A leucine flanked by two alanines marked the binding site on TsaE, a tRNA threonylcarbamoyladenosine biosynthesis protein from Celeribacter. The loop carrying it faced a 79-residue helical minibinder. No laboratory measurement was made: every structure and every effect on binding described here was computed.

Target sequence: MAEKHITVASEDDTARIASALAEHLRAGDVVLLDGALAAGKTTFTRALVRAMGCDEAVTSPTYTIANIYETPKGPLLHVDAYRLKGAQEFYHLGLEDYLETGISVIEWGERIEGYFDAPLSIRIGFGEEETARVLTLTSDAPRWTQVLEALA

Starting binder: PPSDPTEGEREAGSERFFAELLRILAARPGEAAEALAELFRVIIRAWLAENVDDPAEKEEVFEHLMRVMKRRIEEQAAQ

Predicted starting complex, target first:
């Protein structure tokens, strides 16, 4: 398991990290986002979507659990797994084509963690200052090892 | 339709709630701000008890908000 901790002081710093990550993303990649209320999961997702070249307003999905954004790198699937009871319920959403052809960002991904083969997991924690955050990035897959070394 | 909020609904609700508390705190300088911060601690604890199920998440958010309020009071006092 590769693990990296990155301290960011502001939303501008968060956007810098999201931009760096976006350069390494490709079809089939899955990013799991976890963190407490107000930690910044949707802020990170918004920065990532913008960094991938999509200007659409990003909100966490309501009513549908998932949103799809079109980007120059293909579709971006944005999922809010907060309400999901597990991987079985996620499977029944029928999103397999988007998972294979696009890039997936899943808020509260720990709820369906076992569904994915080689995800990148990002936990957003609070830092010492009001706007500071600590990003903890982990993966069991070689796919992500060099990516994590290149960040920050 | 789901009975539980999405993450976006939780964030929007909490954002309005916490922002209003911090706005009220900022409008009350000095000793009144410190007294209000004590009241807000109780109110925030109660809000988290009703709106956040996970005890570890609840504690993490509470500790963060307490740090934010304490820092703002200290900065205001130092000016």
């Amino acid at each position: 398991m590769a693990e990296k901790h990155i301290t960011v002081a502001s939303e501008d710093d968060t956007a810098r990290i999201a931009s760096a990550l976006a350069e390494h993303l490709r079809a089939g990649d899955v990013v799991l986002l976890d963190g407490a209320l107000a930690a910044g999961k949707t802020t990170f997702t918004r920065a990532l979507v913008r960094a991938m070249g999509c200007d659409e307003a990003v909100t966490s999905p309501t009513y549908t659990i998932a949103n799809i954004y079109e980007t120059p790198k293909g579709p971006l699937l944005h999922v809010d797994a907060y309400r999901l009871k597990g991987a079985q319920e996620f499977y029944h959403l029928g999103l397999e084509d988007y998972l294979e052809t696009g890039i997936s960002v899943i808020e509260w991904g720990e709820r369906i963690e076992g569904y994915f083969d080689a995800p990148l997991s990002i936990r957003i924690g609070f830092g010492e200052e009001e706007t500071a955050r600590v990003l903890t990035l982990t993966s069991d897959a070689p796919r992500w090892t060099q990516v994590l070394e290149a960040l920050a | 339709p789901p009975s539980d909020p999405t993450e976006g609904e939780r964030e929007a609700g909490s954002e309005r709630f916490f922002a209003e508390l911090l706005r009220i705190l900022a409008a009350r300088p000095g000793e009144a701000a410190e007294a209000l911060a004590e009241l807000f601690r109780v109110i925030i604890r109660a809000w988290l008890a009703e709106n956040v199920d996970d005890p570890a998440e609840k504690e993490e958010v509470f500790e963060h908000l307490m740090r934010v309020m304490k820092r703002r009071i200290e900065e205001q006092a130092a000016q």

The leucine was target L37. In the starting model, binder R10 and S14 (helix 1), W47 (helix 2) and V61 (helix 3) packed around it. Helix 1 also reached target K41, Y82 and W108, while helix 3 ran past target F126 to the acidic loop E128–E130. At each step, a script introduced mutations into the parent, the best design up to that point. Mutated positions always belong to the binder.

## Step 1: E11M

E11M was expected to weaken the complex. In helix 1, E11 had hydrogen-bonded to target T42, although it lay near the like charge of target E107. Methionine removed both the charge and the polar tip, and the variant could not be placed reliably. The lost hydrogen bond may have mattered more than any relief from repulsion.

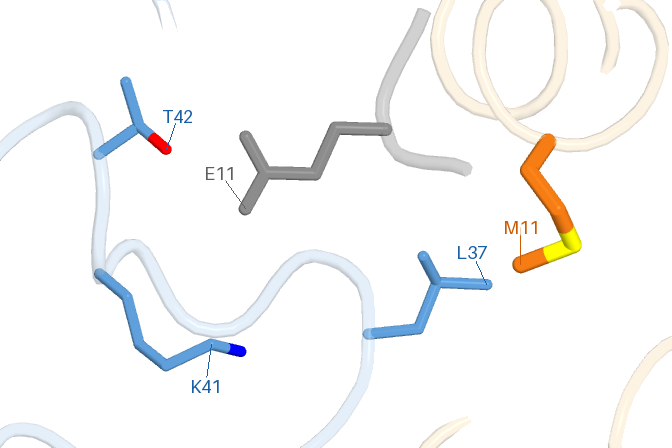
E11M laid onto the parent's pose near target L37, K41 and T42, with the old side chain gray, the new one orange and target residues blue. Each close-up shows one of several predicted models, with close polar atoms joined by dashes; a bond that most other predictions lack is treated as absent in the text.

## Step 2: L22K

After L22K, the predicted affinity was far lower. L22, in helix 1, had made no consistent contact with the target, and the variant's binding mode was uncertain. The contacts offered no explanation, and the starting design remained the parent.

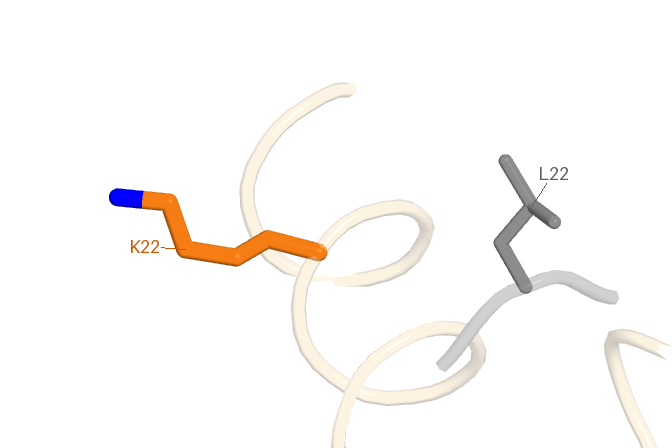
L22K laid onto the parent's pose, with no target residue near enough to draw.

## Step 3: T6A+E7Y

T6A+E7Y roughly retained the parent's predicted affinity. In helix 1, E7 had formed a salt bridge with target K41 and hydrogen bonds to W108 and the backbone at D80. Y7 instead packed against target T62, Y82 and R83, while A6, in the preceding loop, gave up the threonine's glancing contacts.

Elsewhere, binder V52 replaced W47 against target L37, binder E15 met target A38, and binder R71 paired with target E128. Gains and losses apparently balanced, and the parent was kept.

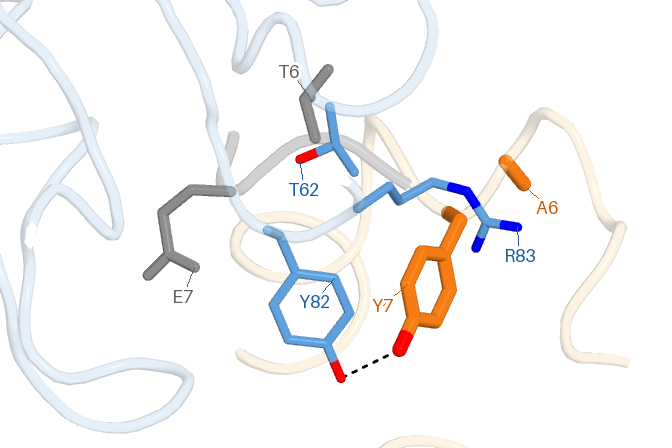
T6A+E7Y near target T62, Y82 and R83, with the old binder laid onto the new pose.

## Step 4: E60W+R72A

What E60W+R72A did to modelled binding was reduce it sharply. In helix 3, E60 had packed on target A36 and F126 and paired with R123, while R72 had paired with target E130. Both salt bridges became impossible, and no dependable pose emerged. The bulky tryptophan may also have crowded the site, but the two effects could not be separated.

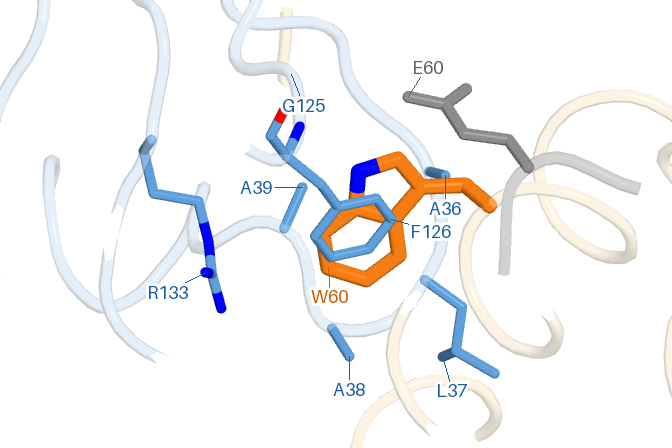
E60W laid onto the parent's pose among target A36–A39, G125, F126 and R133.

## Step 5: E7D+R67M

Predicted binding after E7D+R67M was better than the parent's. The shorter D7 kept the salt bridge to target K41 and the hydrogen bond to W108, and added packing on Y82. It lost the backbone hydrogen bond to target D80 and sat near the negative charges of both D80 and E107.

In helix 3, R67 had only skimmed target F126–E128, whereas M67 packed on E128 and E129. Even charged side chains have nonpolar stems against which a flexible methionine can lie. Either mutation could have supplied the gain, and both were carried forward.

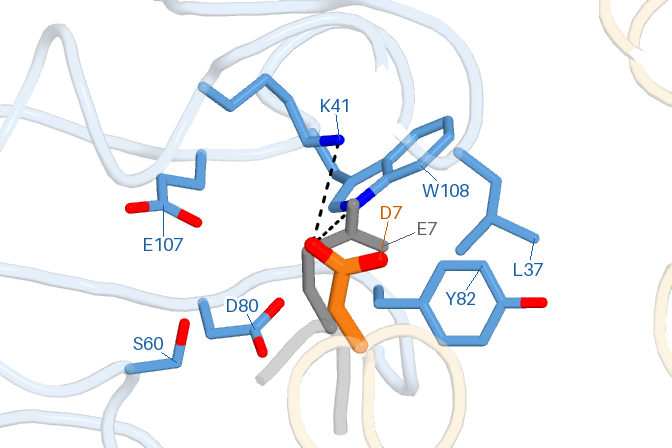
E7D with target L37, K41, S60, D80, Y82, E107 and W108.

## Step 6: P5V+S14Y

P5V+S14Y was expected to strengthen the complex greatly. Like the proline before it, V5 in the N-terminal loop only brushed target Y82 and R83. In helix 1, S14 had packed on target L37 alone, but Y14 extended to A38 as well.

An aromatic ring can cover much more nonpolar surface than a serine, which made Y14 the likelier contributor, although a change in loop conformation from V5 could not be excluded. The double mutant became the parent.

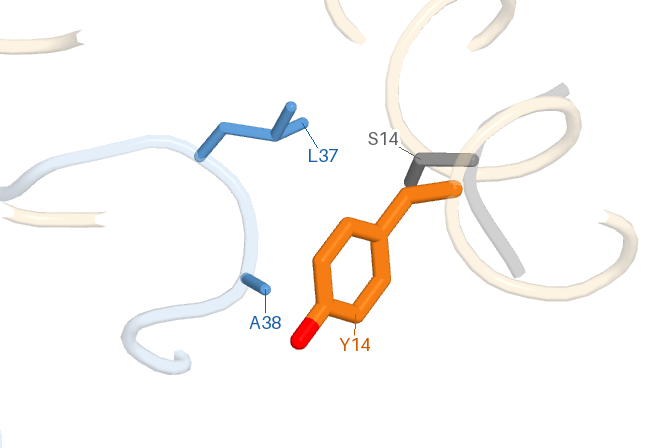
S14Y beside target L37 and A38.

## Step 7: V68R

After V68R, the predicted affinity was lower. V68, in helix 3, had packed on target E130. The arginine kept that contact and added a salt bridge, but binder M67 lost its packing on target E128. Binder R72 had already provided E130 with a partner, so a second positive charge may have offered too little to repay the disturbance.

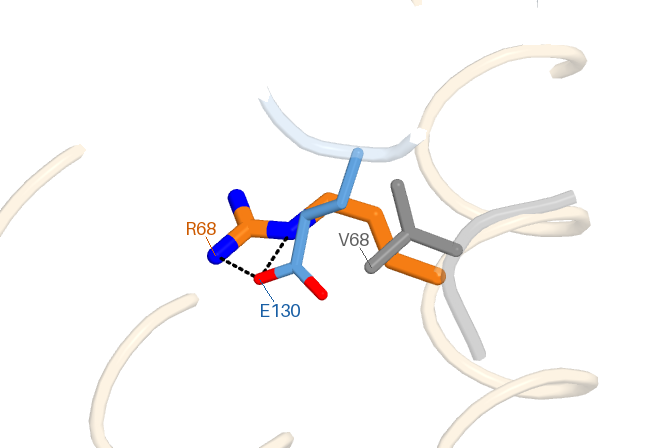
V68R beside target E130.

## Step 8: M67L+R71F

M67L+R71F left the predicted affinity much diminished. In helix 3, M67 had packed on target E128 and E129, while R71 had hydrogen-bonded to the backbone of E128 and formed a salt bridge with E129. The variant had no well-defined placement. Phenylalanine could make neither polar interaction, a plausible cause, though the shorter, branched leucine may have shared the blame.

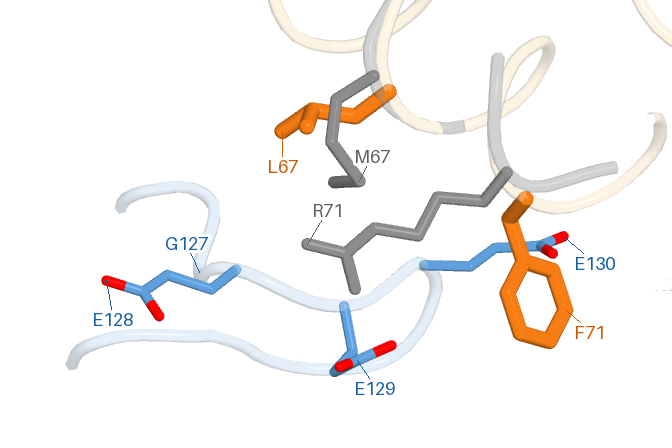
M67L+R71F laid onto the parent's pose along target G127–E130.

## Step 9: L22K

This time, what L22K did to modelled binding was improve it, and the variant became the parent. Neither leucine nor lysine held a stable contact with the target, so the interface did not explain the gain. The same mutation had been strongly unfavorable in step 2, showing that its predicted effect depended on the surrounding sequence.

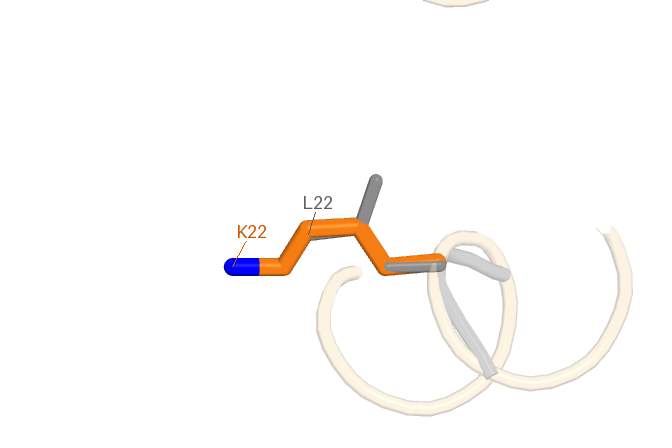
L22K, with no target residue within drawing distance.

## Step 10: Y14W+R72L

Predicted binding after Y14W+R72L was far worse than the parent's. W14 packed on target L37 and A38, as the tyrosine had, but L72 lost the arginine's salt bridge to target E130 and made no lasting contact. Binder K22 paired with E130 instead, without rescuing the design. The contacts pointed toward R72L, although a poorer fit of the larger ring remained possible.

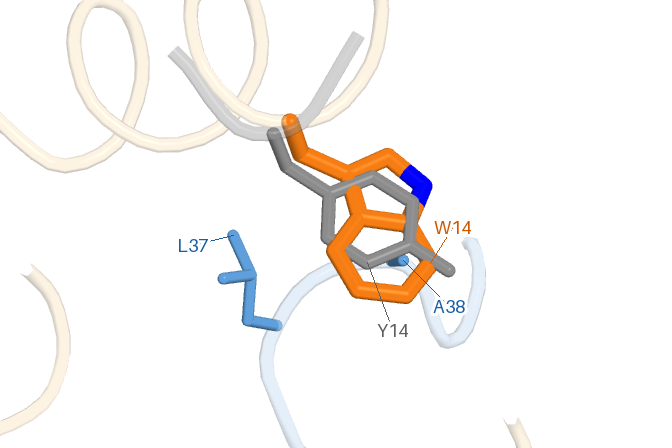
Y14W beside target L37 and A38.

## Step 11: W47Y

W47Y was expected to weaken the complex severely. From helix 2, W47 had packed against target L37, while the smaller tyrosine no longer held on to the target. This lone mutation suggested that the reach of the indole ring mattered, and that being aromatic was not enough. The W47 contact had lapsed without net cost in step 3, but there V52 had taken its place.

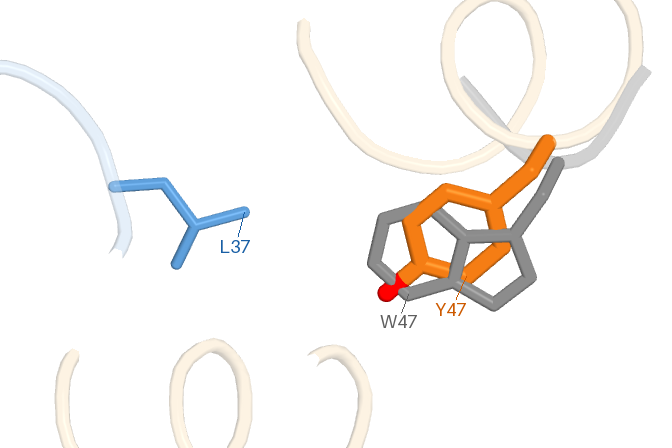
W47Y near target L37.

## Step 12: V61N+V68K

After V61N+V68K, the predicted affinity was much lower, and the pose was unresolved. In this parent, V61 in helix 3 lay lightly against target A36, L37 and F126, and V68 packed on target E130. Asparagine brought a polar amide to a nonpolar patch, while lysine repeated the positive charge disfavored in step 7. Either or both could have been responsible.

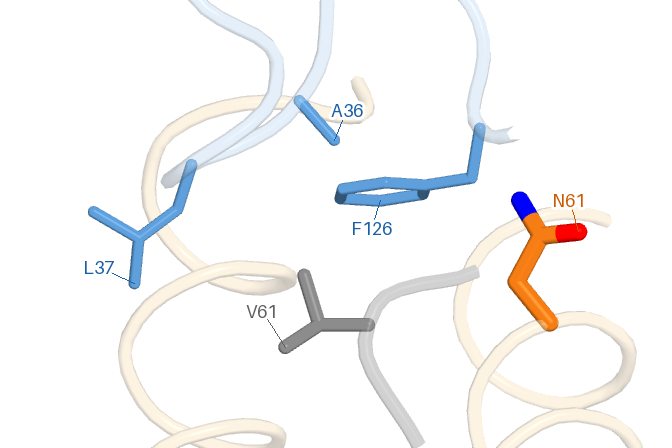
V61N laid onto the parent's pose near target A36, L37 and F126.

## Step 13: S3Y+R72H

S3Y+R72H markedly diminished the predicted affinity. S3, in the N-terminal loop, had grazed target R83, and R72 had paired with target E130; neither replacement kept a regular contact. Binder D4 lost its backbone hydrogen bond to R83, while binder T6 gained packing on R83 and K22 again paired with E130.

Histidine, shorter and mostly uncharged, was probably a poor substitute for arginine. Every variant lacking R72 had fared much worse, though each also carried a second mutation.

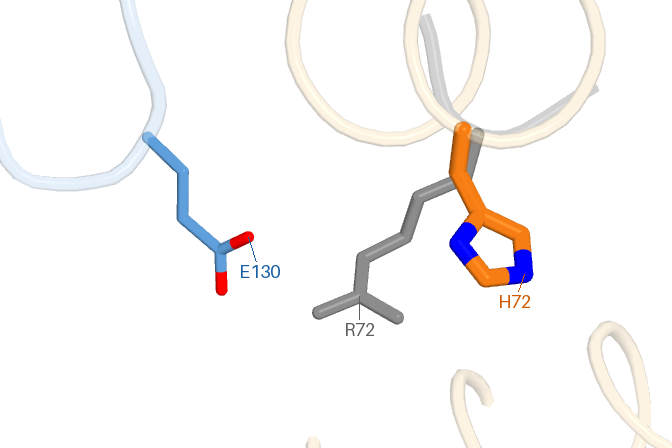
R72H near target E130.

## Step 14: E11R

What E11R did to modelled binding was essentially nothing, and the parent stayed. E11 had by now come to pack on target L37 and hydrogen-bond to the backbone of A38. R11 instead packed on target T42 and hydrogen-bonded to T42 and S60, while binder D4 lost its backbone bond to target R83. Together with step 1, this suggested that hydrogen bonding mattered more at position 11 than the sign of the charge.

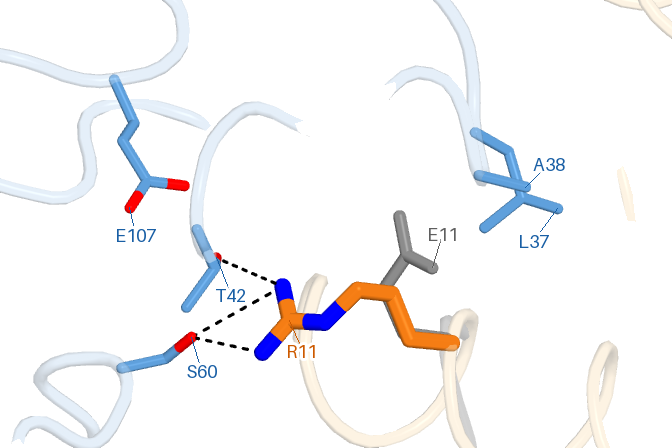
E11R with target L37, A38, T42, S60 and E107.

## Step 15: D7L+Y14A

Predicted binding after D7L+Y14A fell far below the parent's. L7 still packed on target Y82 but lost the aspartate's packing and hydrogen bond with W108. A14 touched target L37 but no longer reached A38. Binder D4 also lost its bond to target R83, and K22 paired with target E130. Escaping the like charges of target D80 and E107 seemingly did not offset these losses, whose individual costs were unknown.

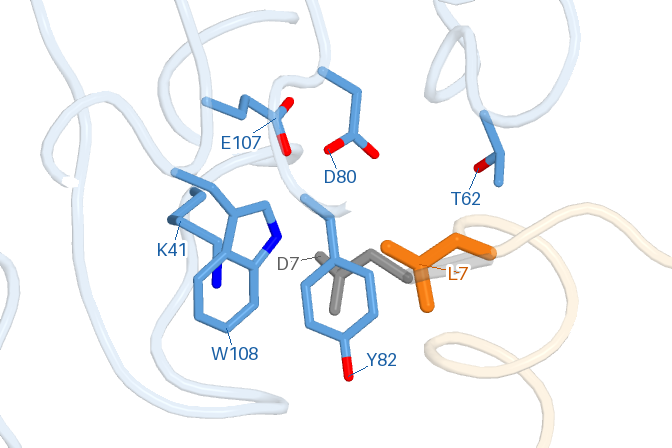
D7L with target K41, T62, D80, Y82, E107 and W108.

## Step 16: S3E+V61F

S3E+V61F was expected to weaken the complex substantially. S3 had made only marginal contact with target R83, as had V61 with target A36, L37 and F126. Glutamate could in principle pair with R83, but no trustworthy pose was found. Phenylalanine may have been too large for the space at position 61, though its effect was not isolated.

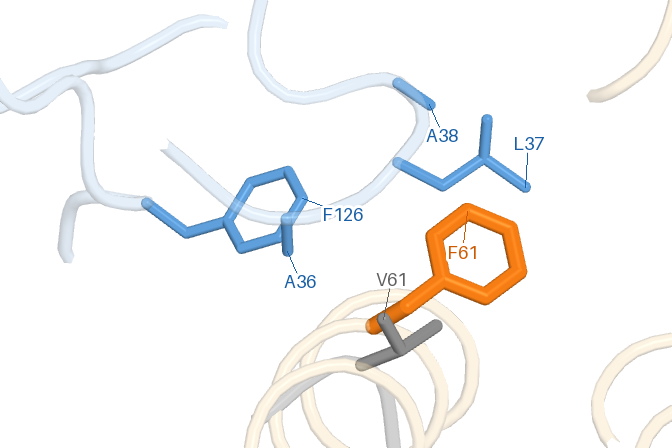
V61F laid onto the parent's pose near target A36, L37, A38 and F126.

## The resulting design

The best design came from step 9 and carried P5V+E7D+S14Y+L22K+R67M. Its interface was modelled with confidence, and its predicted binding far exceeded that of the starting design.

Final binder: PPSDVTDGEREAGYERFFAELKRILAARPGEAAEALAELFRVIIRAWLAENVDDPAEKEEVFEHLMMVMKRRIEEQAAQ

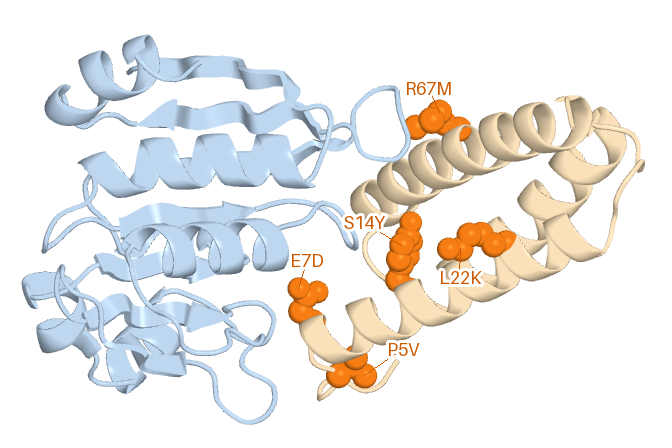
The final complex, with the target pale blue, the binder pale orange and side chains that differ from the start shown as orange spheres.

## What the target favored

The predictions favored enclosing target L37 with binder R10, E11, Y14 and W47, while E57 hydrogen-bonded to its backbone. Tryptophan was strongly preferred to tyrosine at position 47. Tyrosine at 14, covering target L37 and A38, accompanied the largest gain. Position 11 accepted a hydrogen-bonding side chain of either charge, and the best design used a short acid at 7 to engage target Y82 and W108.

Along helix 3, the models favored E60 and H64 against target F126, methionine at 67 against E128 and E129, and arginines at 71 and 72 to pair with E129 and E130. Small nonpolar valines suited positions 61 and 68. Much of this evidence came from paired mutations, and the benefit of K22 depended on context.

The changes to avoid, by these predictions, were shrinking W47, adding positive charge at 68 and, less certainly, removing the helix 3 arginines, stripping the polar groups from 7 or 11, or placing a polar or bulky residue at 61.